Stepwise changes to a minibinder against UPF0145 protein DPV93_03295

The target is UPF0145 protein DPV93_03295 from Pasteurellaceae, or possibly one domain of it: MILTTTPQIEGKQIVEYKQIVFGEVVAGANIVRDFIAGITDIIGGRSGVYESRLSRAREEALEELAKRALAVGANAVVGIEVNYTTMGAKNMFVISASGTAVVVR

The starting minibinder is: GEPYFFTGELIDENGKKVPAHAIVKNLVVELAYKDSDGTTHAKVLQPLGNDRFQVLSFNDKTDEIEVKDVNASQLKFIFSLKDKKILIPQ

Predicted starting complex, target first:
């Protein structure tokens, strides 16, 4: 599954537009607090061993979006946007990923 | 991409220079710092395209999340490292 923020994929043709797809993760301020604690324990410079819970939550939203795109027969999602939205409770927020599920060849 | 880690400085809400730490991955900047009043902050700069960003802000005094859409010209973060420098457009 190809995921991109661009409206097109270079070198491929969109042959079908399926539908808009979404992925959403609800998060609390606690995972932002955990990022603060974790960053001071930097592991091996640019090592891939550390991933903030916040970064993980963003990836979960994208994974859900990709799963929904696959379910409708898409092989790509174009025009992806990731947004944060506060909830009524100020200690909580939503990470949403949206995009257009398409077939490319 | 792989995350990229920075230790540098920024100008806090009081106009004072303070140490800061950042993780950069896929153009998303996650940063943390303690301001000159002792309040600890975290910010996430999420690109929206077209020189726009969402800034998610947290501090340990209020324990609240704020989200604000800004243009790149409104960002005033300057990272200086011994060997590298990240300039965030104002």
């Amino acid at each position: 599954m190809i995921l991109t923020t661009t409206p097109q994929i270079e070198g491929k043709q969109i042959v079908e537009y399926k539908q808009i797809v979404f992925g959403e993760v609800v998060a609390g301020a606690n995972i932002v607090r955990d990022f603060i604690a974790g960053i001071t324990d930097i592991i091996g410079g640019r090592s891939g061993v550390y991933e903030s819970r916040l970064s993980r939550a963003r990836e979960e939203a994208l994974e859900e979006l990709a799963k929904r795109a696959l379910a409708v027969g898409a092989n790509a999602v174009v025009g992806i946007e990731v947004n944060y939205t506060t909830m009524g409770a100020k200690n909580m927020f939503v990470i949403s990923a949206s995009g257009t599920a398409v077939v490319v060849r | 991409g792989e995350p990229y880690f920075f230790t540098g400085e920024l100008i806090d809400e009081n106009g004072k220079k303070v140490p800061a730490h950042a993780i950069v991955k896929n153009l998303v900047v996650e940063l943390a710092y303690k301001d000159s009043d002792g309040t600890t902050h975290a910010k996430v700069l999420q690109p929206l395209g077209n020189d726009r960003f969402q800034v998610l802000s947290f501090n340990d005094k209020t324990d609240e999340i704020e989200v604000k859409d800004v243009n790149a010209s409104q960002l005033k973060f300057i990272f200086s490292l011994k060997d590298k420098k990240i300039l965030i457009p104002q």

Nothing here comes from experiment; the structures and the effects on binding are all computational predictions.

The first variant swaps I to V at position 65, in a binder loop. The isoleucine rests against the target's A29 and F93, and its backbone hydrogen bonds to the backbone of target K90. In the prediction, the swap appears to compromise binding, so the starting sequence remains the working design. Valine keeps the same partners, while elsewhere binder L56 picks up target V32 and binder E30 loses target L54. The shorter side chain may fill this hydrophobic spot less completely.

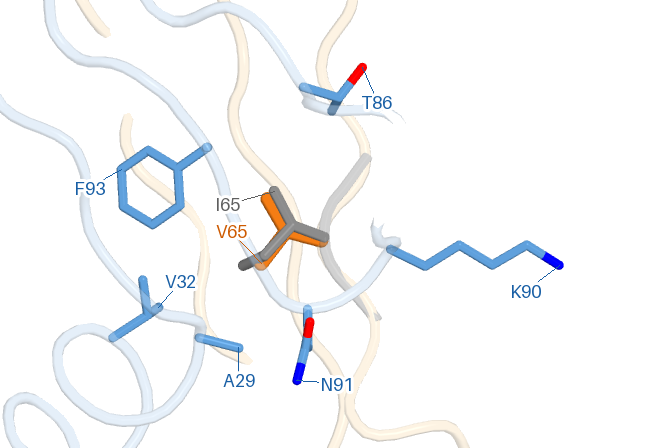
I to V at binder position 65 near target A29, K90 and F93, with the old side chain gray, the new one orange and the target's residues blue. In every panel, a dashed line is a polar contact in that particular model; the text follows the consensus of the predictions, so the two can differ.

Next comes F to Q at position 5, on the binder's first strand, where the ring lies against target I42 and Y50. Binding holds steady in the model, and the working design keeps F5. Glutamine only grazes I42, G48, V49 and Y50 of the target. Since a polar residue with such light contact does about as well, this patch probably contributes little.

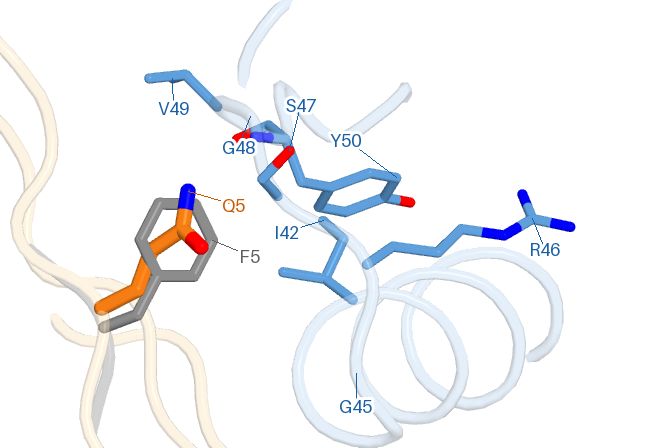
F to Q at binder position 5, with target I42, Y50 and the loop residues between them.

On the third strand, a variant changes E to I at position 30. The glutamate lies against target F35 and L54, hydrogen bonds to S52 and forms a salt bridge with R58. Relative to the working design, this variant is predicted to bind far worse, and it is dropped. The model cannot place the binder with confidence, so there are no new contacts to read. Isoleucine offers hydrophobic surface but neither charge nor hydrogen bonding, which suggests that the carboxylate is what this site needs.

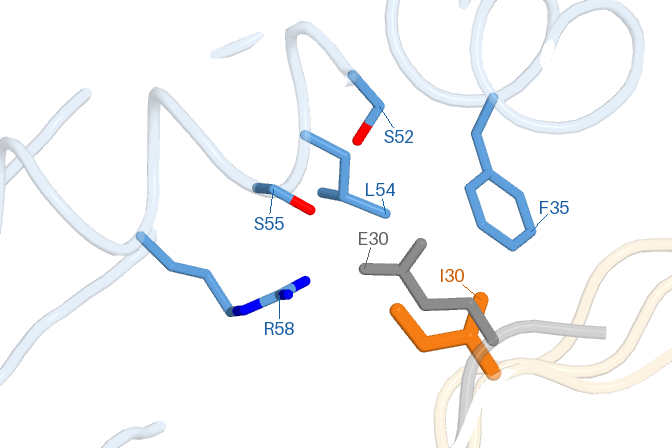
E to I at binder position 30, with target F35, S52, L54 and R58.

The following swap is L to G at position 27, a binder loop residue with no consistent contact with the target. Versus the working design, the variant is computed to bind better, and G27 is carried forward. Glycine makes no consistent contact either, so the interface does not explain the gain. It may let the loop between the second and third strands turn more comfortably, since glycine can adopt backbone angles that strain other residues.

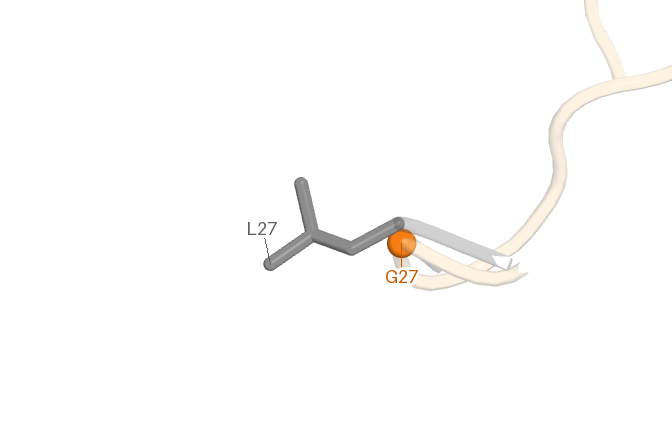
L to G at binder position 27, with no target residue near enough to draw.

Two swaps now come together, E to V at position 30 and I to A at position 88. Binder E30 has its earlier partners and here also hydrogen bonds to the backbone of target S55, while the binder's loop residue I88 stays largely clear of the target. With this pair, the modelled complex weakens sharply, and neither swap is kept. Again no reliable bound arrangement emerges. The two effects cannot be separated, though the resemblance to the isoleucine result makes the loss of E30 the natural suspect.

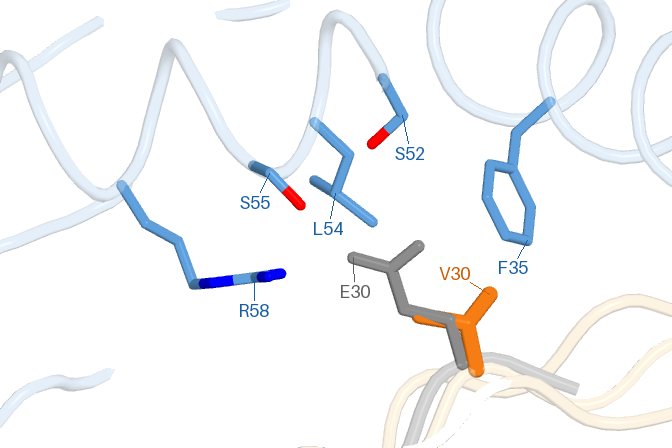
E to V at binder position 30, with target F35, S52, S55 and R58.

The next variant has K to L at position 25, on the second strand. This lysine forms a salt bridge with target E59 in the starting complex, but in the working design it only brushes target S55. The swap appears to compromise predicted binding, and K25 stays. Leucine brushes S55 too, so the contacts say little. Perhaps a positive charge is useful near the target's glutamates even without a fixed partner.

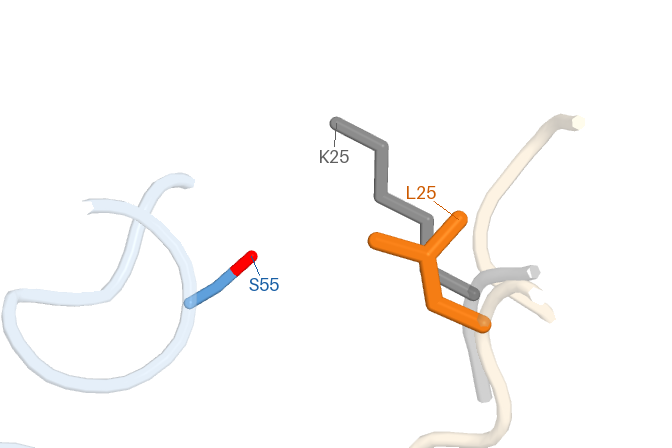
K to L at binder position 25, beside target S55.

Back on the third strand, we try A to I at position 32, where the alanine lightly touches F35, I36 and I39 on a target helix. Binding drops, according to the model, and the alanine is retained. Isoleucine does sit more firmly against those residues. However, binder V28 loses target R58, and binder E30 loses both its hydrogen bond to S52 and its contact with L54. The added bulk seems to shift the strand, buying local packing at the expense of the more valuable E30 site.

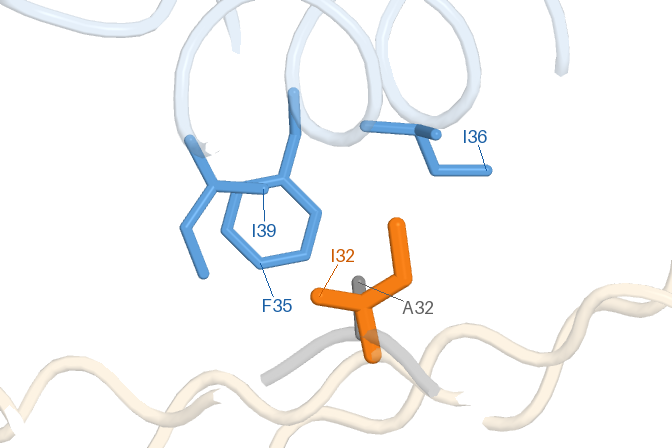
A to I at binder position 32, facing target F35, I36 and I39.

Another alanine is changed in the swap A to L at position 22, on the second strand, where the methyl group just reaches target I39. Relative to the working design, the prediction is that leucine probably binds worse, so it is set aside. It makes the same glancing contact with I39 and nothing more. The interface gives no clear reason, although a larger side chain could crowd the binder's own fold.

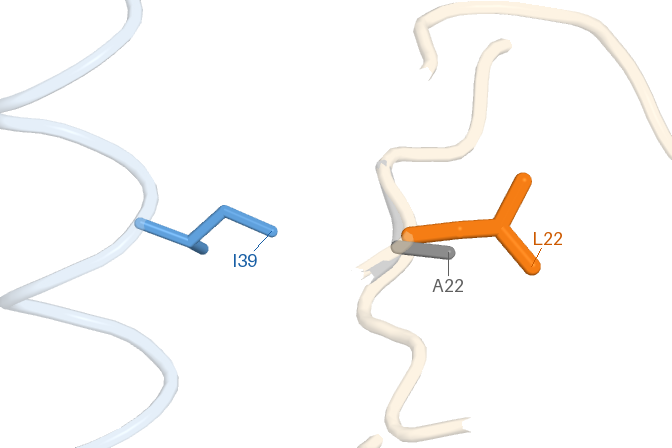
A to L at binder position 22, near target I39.

The same alanine, with its light touch on target I39, then undergoes A to R at position 22. Versus the working design, this variant is expected to bind much worse, and A22 stays. Arginine finds no lasting partner on the target, and binder E30 slips off target L54. With a hydrophobic and a charged replacement both faring poorly, size is a plausible common problem, and the charge may add to it.

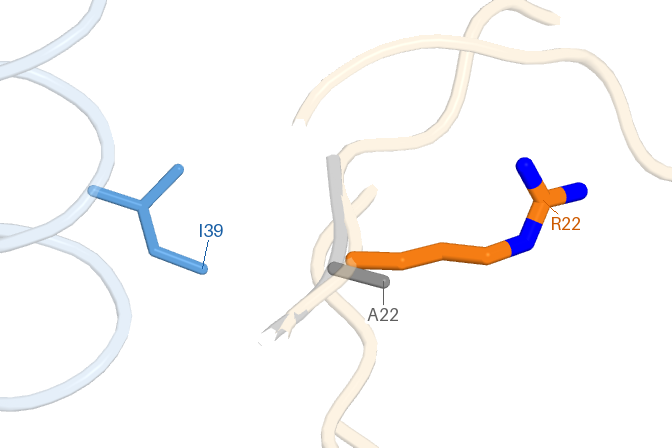
A to R at binder position 22, near target I39.

In a binder loop, the swap D to H at position 63 replaces an aspartate that forms a salt bridge with target R33. Owing to this change, the predicted complex weakens, and the working design keeps D63. Histidine only skims target A29, R33 and N91. Binder L56 gains target V32, while binder A42 loses target F35. The likely cost is the salt bridge, since histidine has no negative charge to offer the arginine.

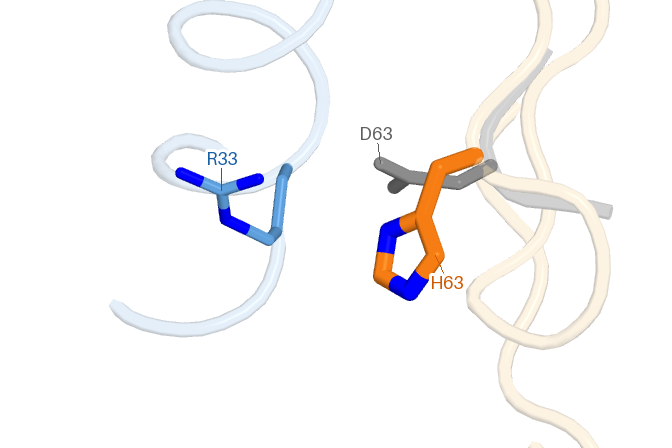
D to H at binder position 63, next to target R33.

The next swap is I to Y at position 23, on the second strand, where the isoleucine sits against target F35, I39 and Y50. In the calculations it appears to boost binding, and Y23 joins G27 in the working design. Tyrosine gives up I39 but keeps F35 and Y50, extends to E51, S52 and S55, and hydrogen bonds to the backbone of S52. Binder K25 also gains a salt bridge with target E51, though binder A42 loses F35. A ring with a polar tip seems well matched to a site where aromatic residues adjoin a polar loop.

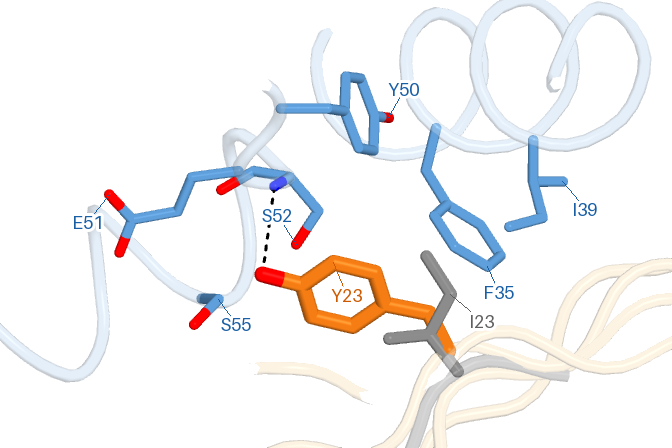
I to Y at binder position 23, among target F35, I39, Y50, E51, S52 and S55.

On the fourth strand we try A to V at position 42, where the alanine now contacts target I36. Modelled binding holds steady, and the working design keeps A42. Valine reaches target V32 and F35 as well as I36, and binder A32 and I65 gain F35 and V32, respectively. Against that, binder V44 loses target L54 and binder F58 loses target I36. The packing appears to be redistributed with no net benefit.

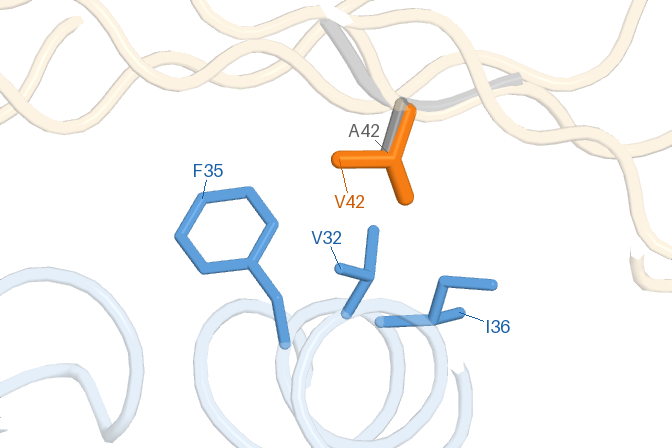
A to V at binder position 42, facing target V32, F35 and I36.

The sixth strand receives V to Y at position 67, where the valine lies against Y84 and T86 on a target strand. Relative to the working design, the model indicates far poorer binding, and the swap is discarded. The binder no longer has a well-defined placement on the target. A likely explanation is that the space beside Y84 accommodates a compact side chain but not a long, rigid ring.

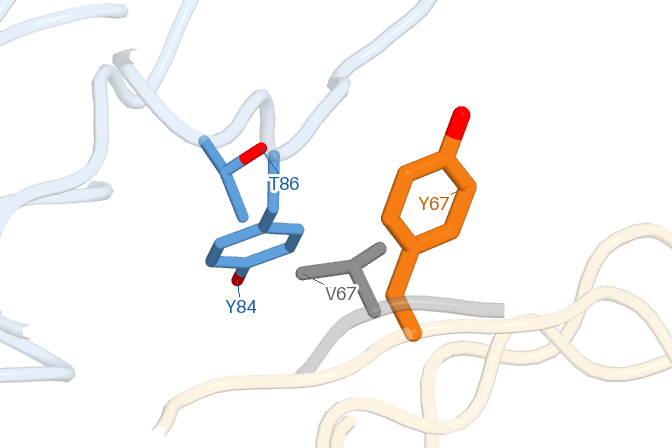
V to Y at binder position 67, beside target Y84 and T86.

The swap Y to F at position 23 removes just the hydroxyl from the tyrosine that spans target F35, Y50, E51, S52 and S55 and hydrogen bonds to the S52 backbone. Versus the working design, the variant binds worse in the prediction, so Y23 stays. Phenylalanine retains only Y50 and S52, without the hydrogen bond, and binder V44 loses target L54. This suggests that the hydroxyl matters in its own right, probably by holding the ring where it can cover the whole site.

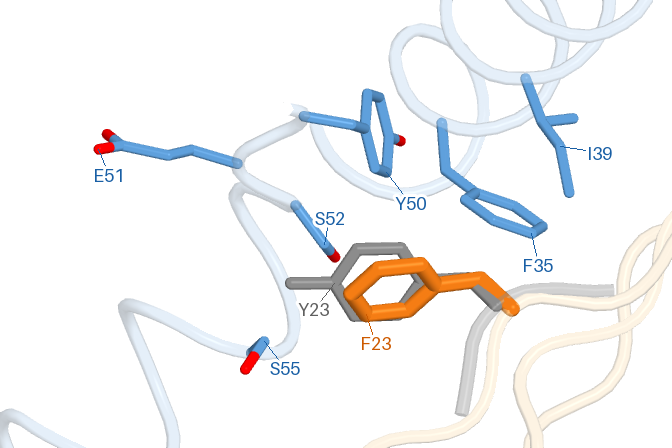
Y to F at binder position 23, with target F35, Y50, E51, S52 and S55.

On the fourth strand, the next variant has Q to V at position 46. The glutamine lies along target V82 and Y84 and hydrogen bonds to Y84. With this swap the computed complex weakens, and Q46 is retained. Valine still touches Y84 but loses V82 and the hydrogen bond, although binder A42 regains target F35. It is probably both too short and too nonpolar to do the glutamine's job.

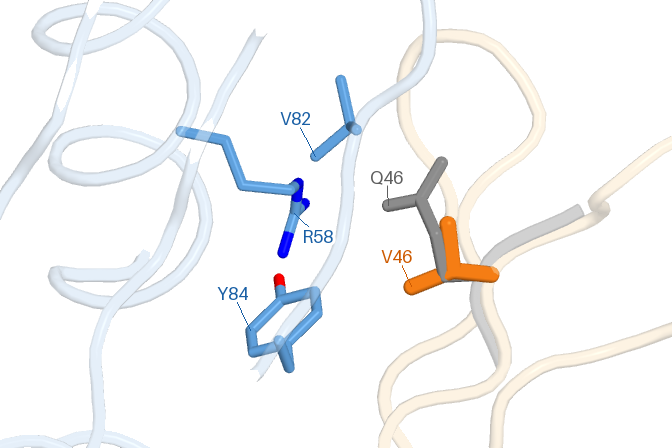
Q to V at binder position 46, with target R58, V82 and Y84.

Another variant combines L to K at position 48, on the fourth strand, with F to Y at position 58, on the fifth. The leucine makes only glancing contact with target E81, V82 and N83, while the phenylalanine sits against target A29, V32, R33 and I36. Together the swaps appear to boost predicted binding, and both enter the working design. K48 forms a salt bridge with E81 and hydrogen bonds to N83 and the backbone of V82. Y58 keeps the phenylalanine's partners, and binder V44 loses target Y84. Lysine's fit to this polar stretch of strand is an appealing explanation, but neither swap is tested alone, so the credit belongs to the pair.

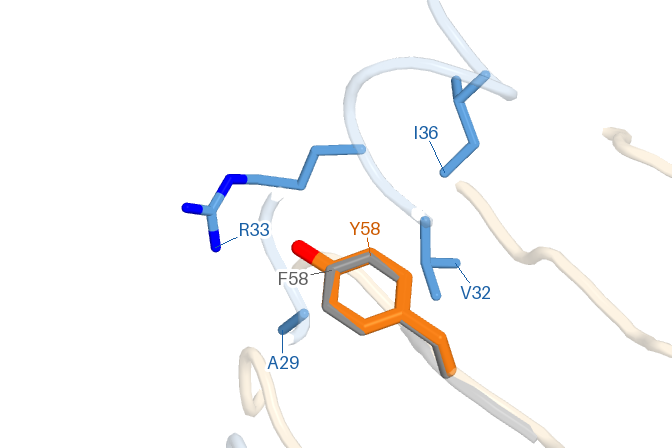
F to Y at binder position 58, against target A29, V32, R33 and I36.

Near the binder's N terminus, we try E to R at position 2, a loop residue that just grazes target G48. Binding is essentially unchanged in the model, and E2 stays. Arginine makes no persistent contact with the target. That a charge reversal matters so little suggests this position lies outside the effective interface.

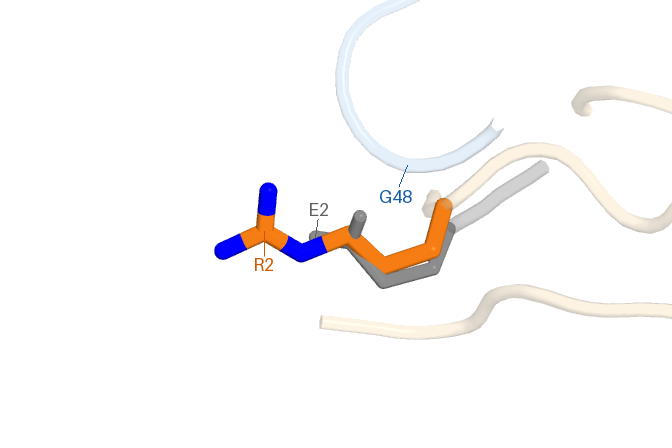
E to R at binder position 2, near target G48.

The best design overall carries L to G at position 27, I to Y at position 23, L to K at position 48 and F to Y at position 58. It is predicted to bind far better than the starting design, and its interface is modelled with confidence.

Its sequence is: GEPYFFTGELIDENGKKVPAHAYVKNGVVELAYKDSDGTTHAKVLQPKGNDRFQVLSYNDKTDEIEVKDVNASQLKFIFSLKDKKILIPQ

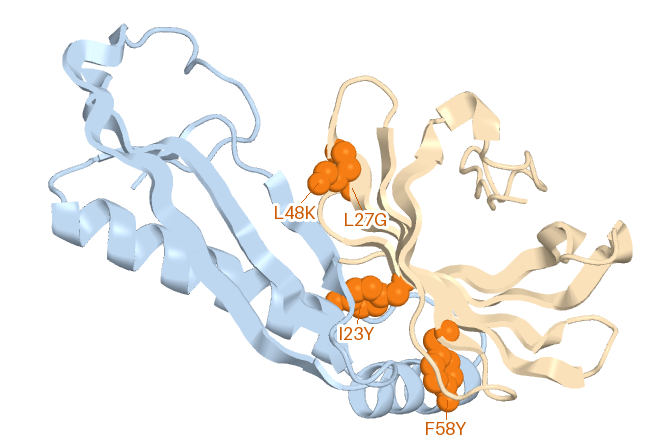
The whole final complex, with the target pale blue, the binder pale orange and the side chains that differ from the start shown as orange spheres.

For this target, the predictions favor a binder whose strands cover the hydrophobic surface around target F35, I36 and Y84, with well-placed polar groups alongside. The strongest preference is for glutamate at binder position 30, meeting target R58 and S52. The models also favor tyrosine at 23 for its hydrogen bond to the target's S52 backbone, aspartate at 63 opposite target R33, glutamine at 46 against target Y84, and lysine at 25, which ends up paired with target E51. Lysine at 48 facing target E81 and tyrosine at 58 on the target helix are supported as a pair. Away from the contact surface, glycine is preferred to leucine at binder position 27.

The hydrophobic positions seem to need the appropriate size more than extra bulk: isoleucine at binder position 65, a compact valine at 67, and alanine at 22 and 32. Binder positions 2, 5 and 42 tolerate the swaps tried. The predictions argue against replacing the charged and hydrogen-bonding residues with nonpolar ones, against enlarging 22, 32 or 67, and against any added packing that pulls binder E30 away from its partners.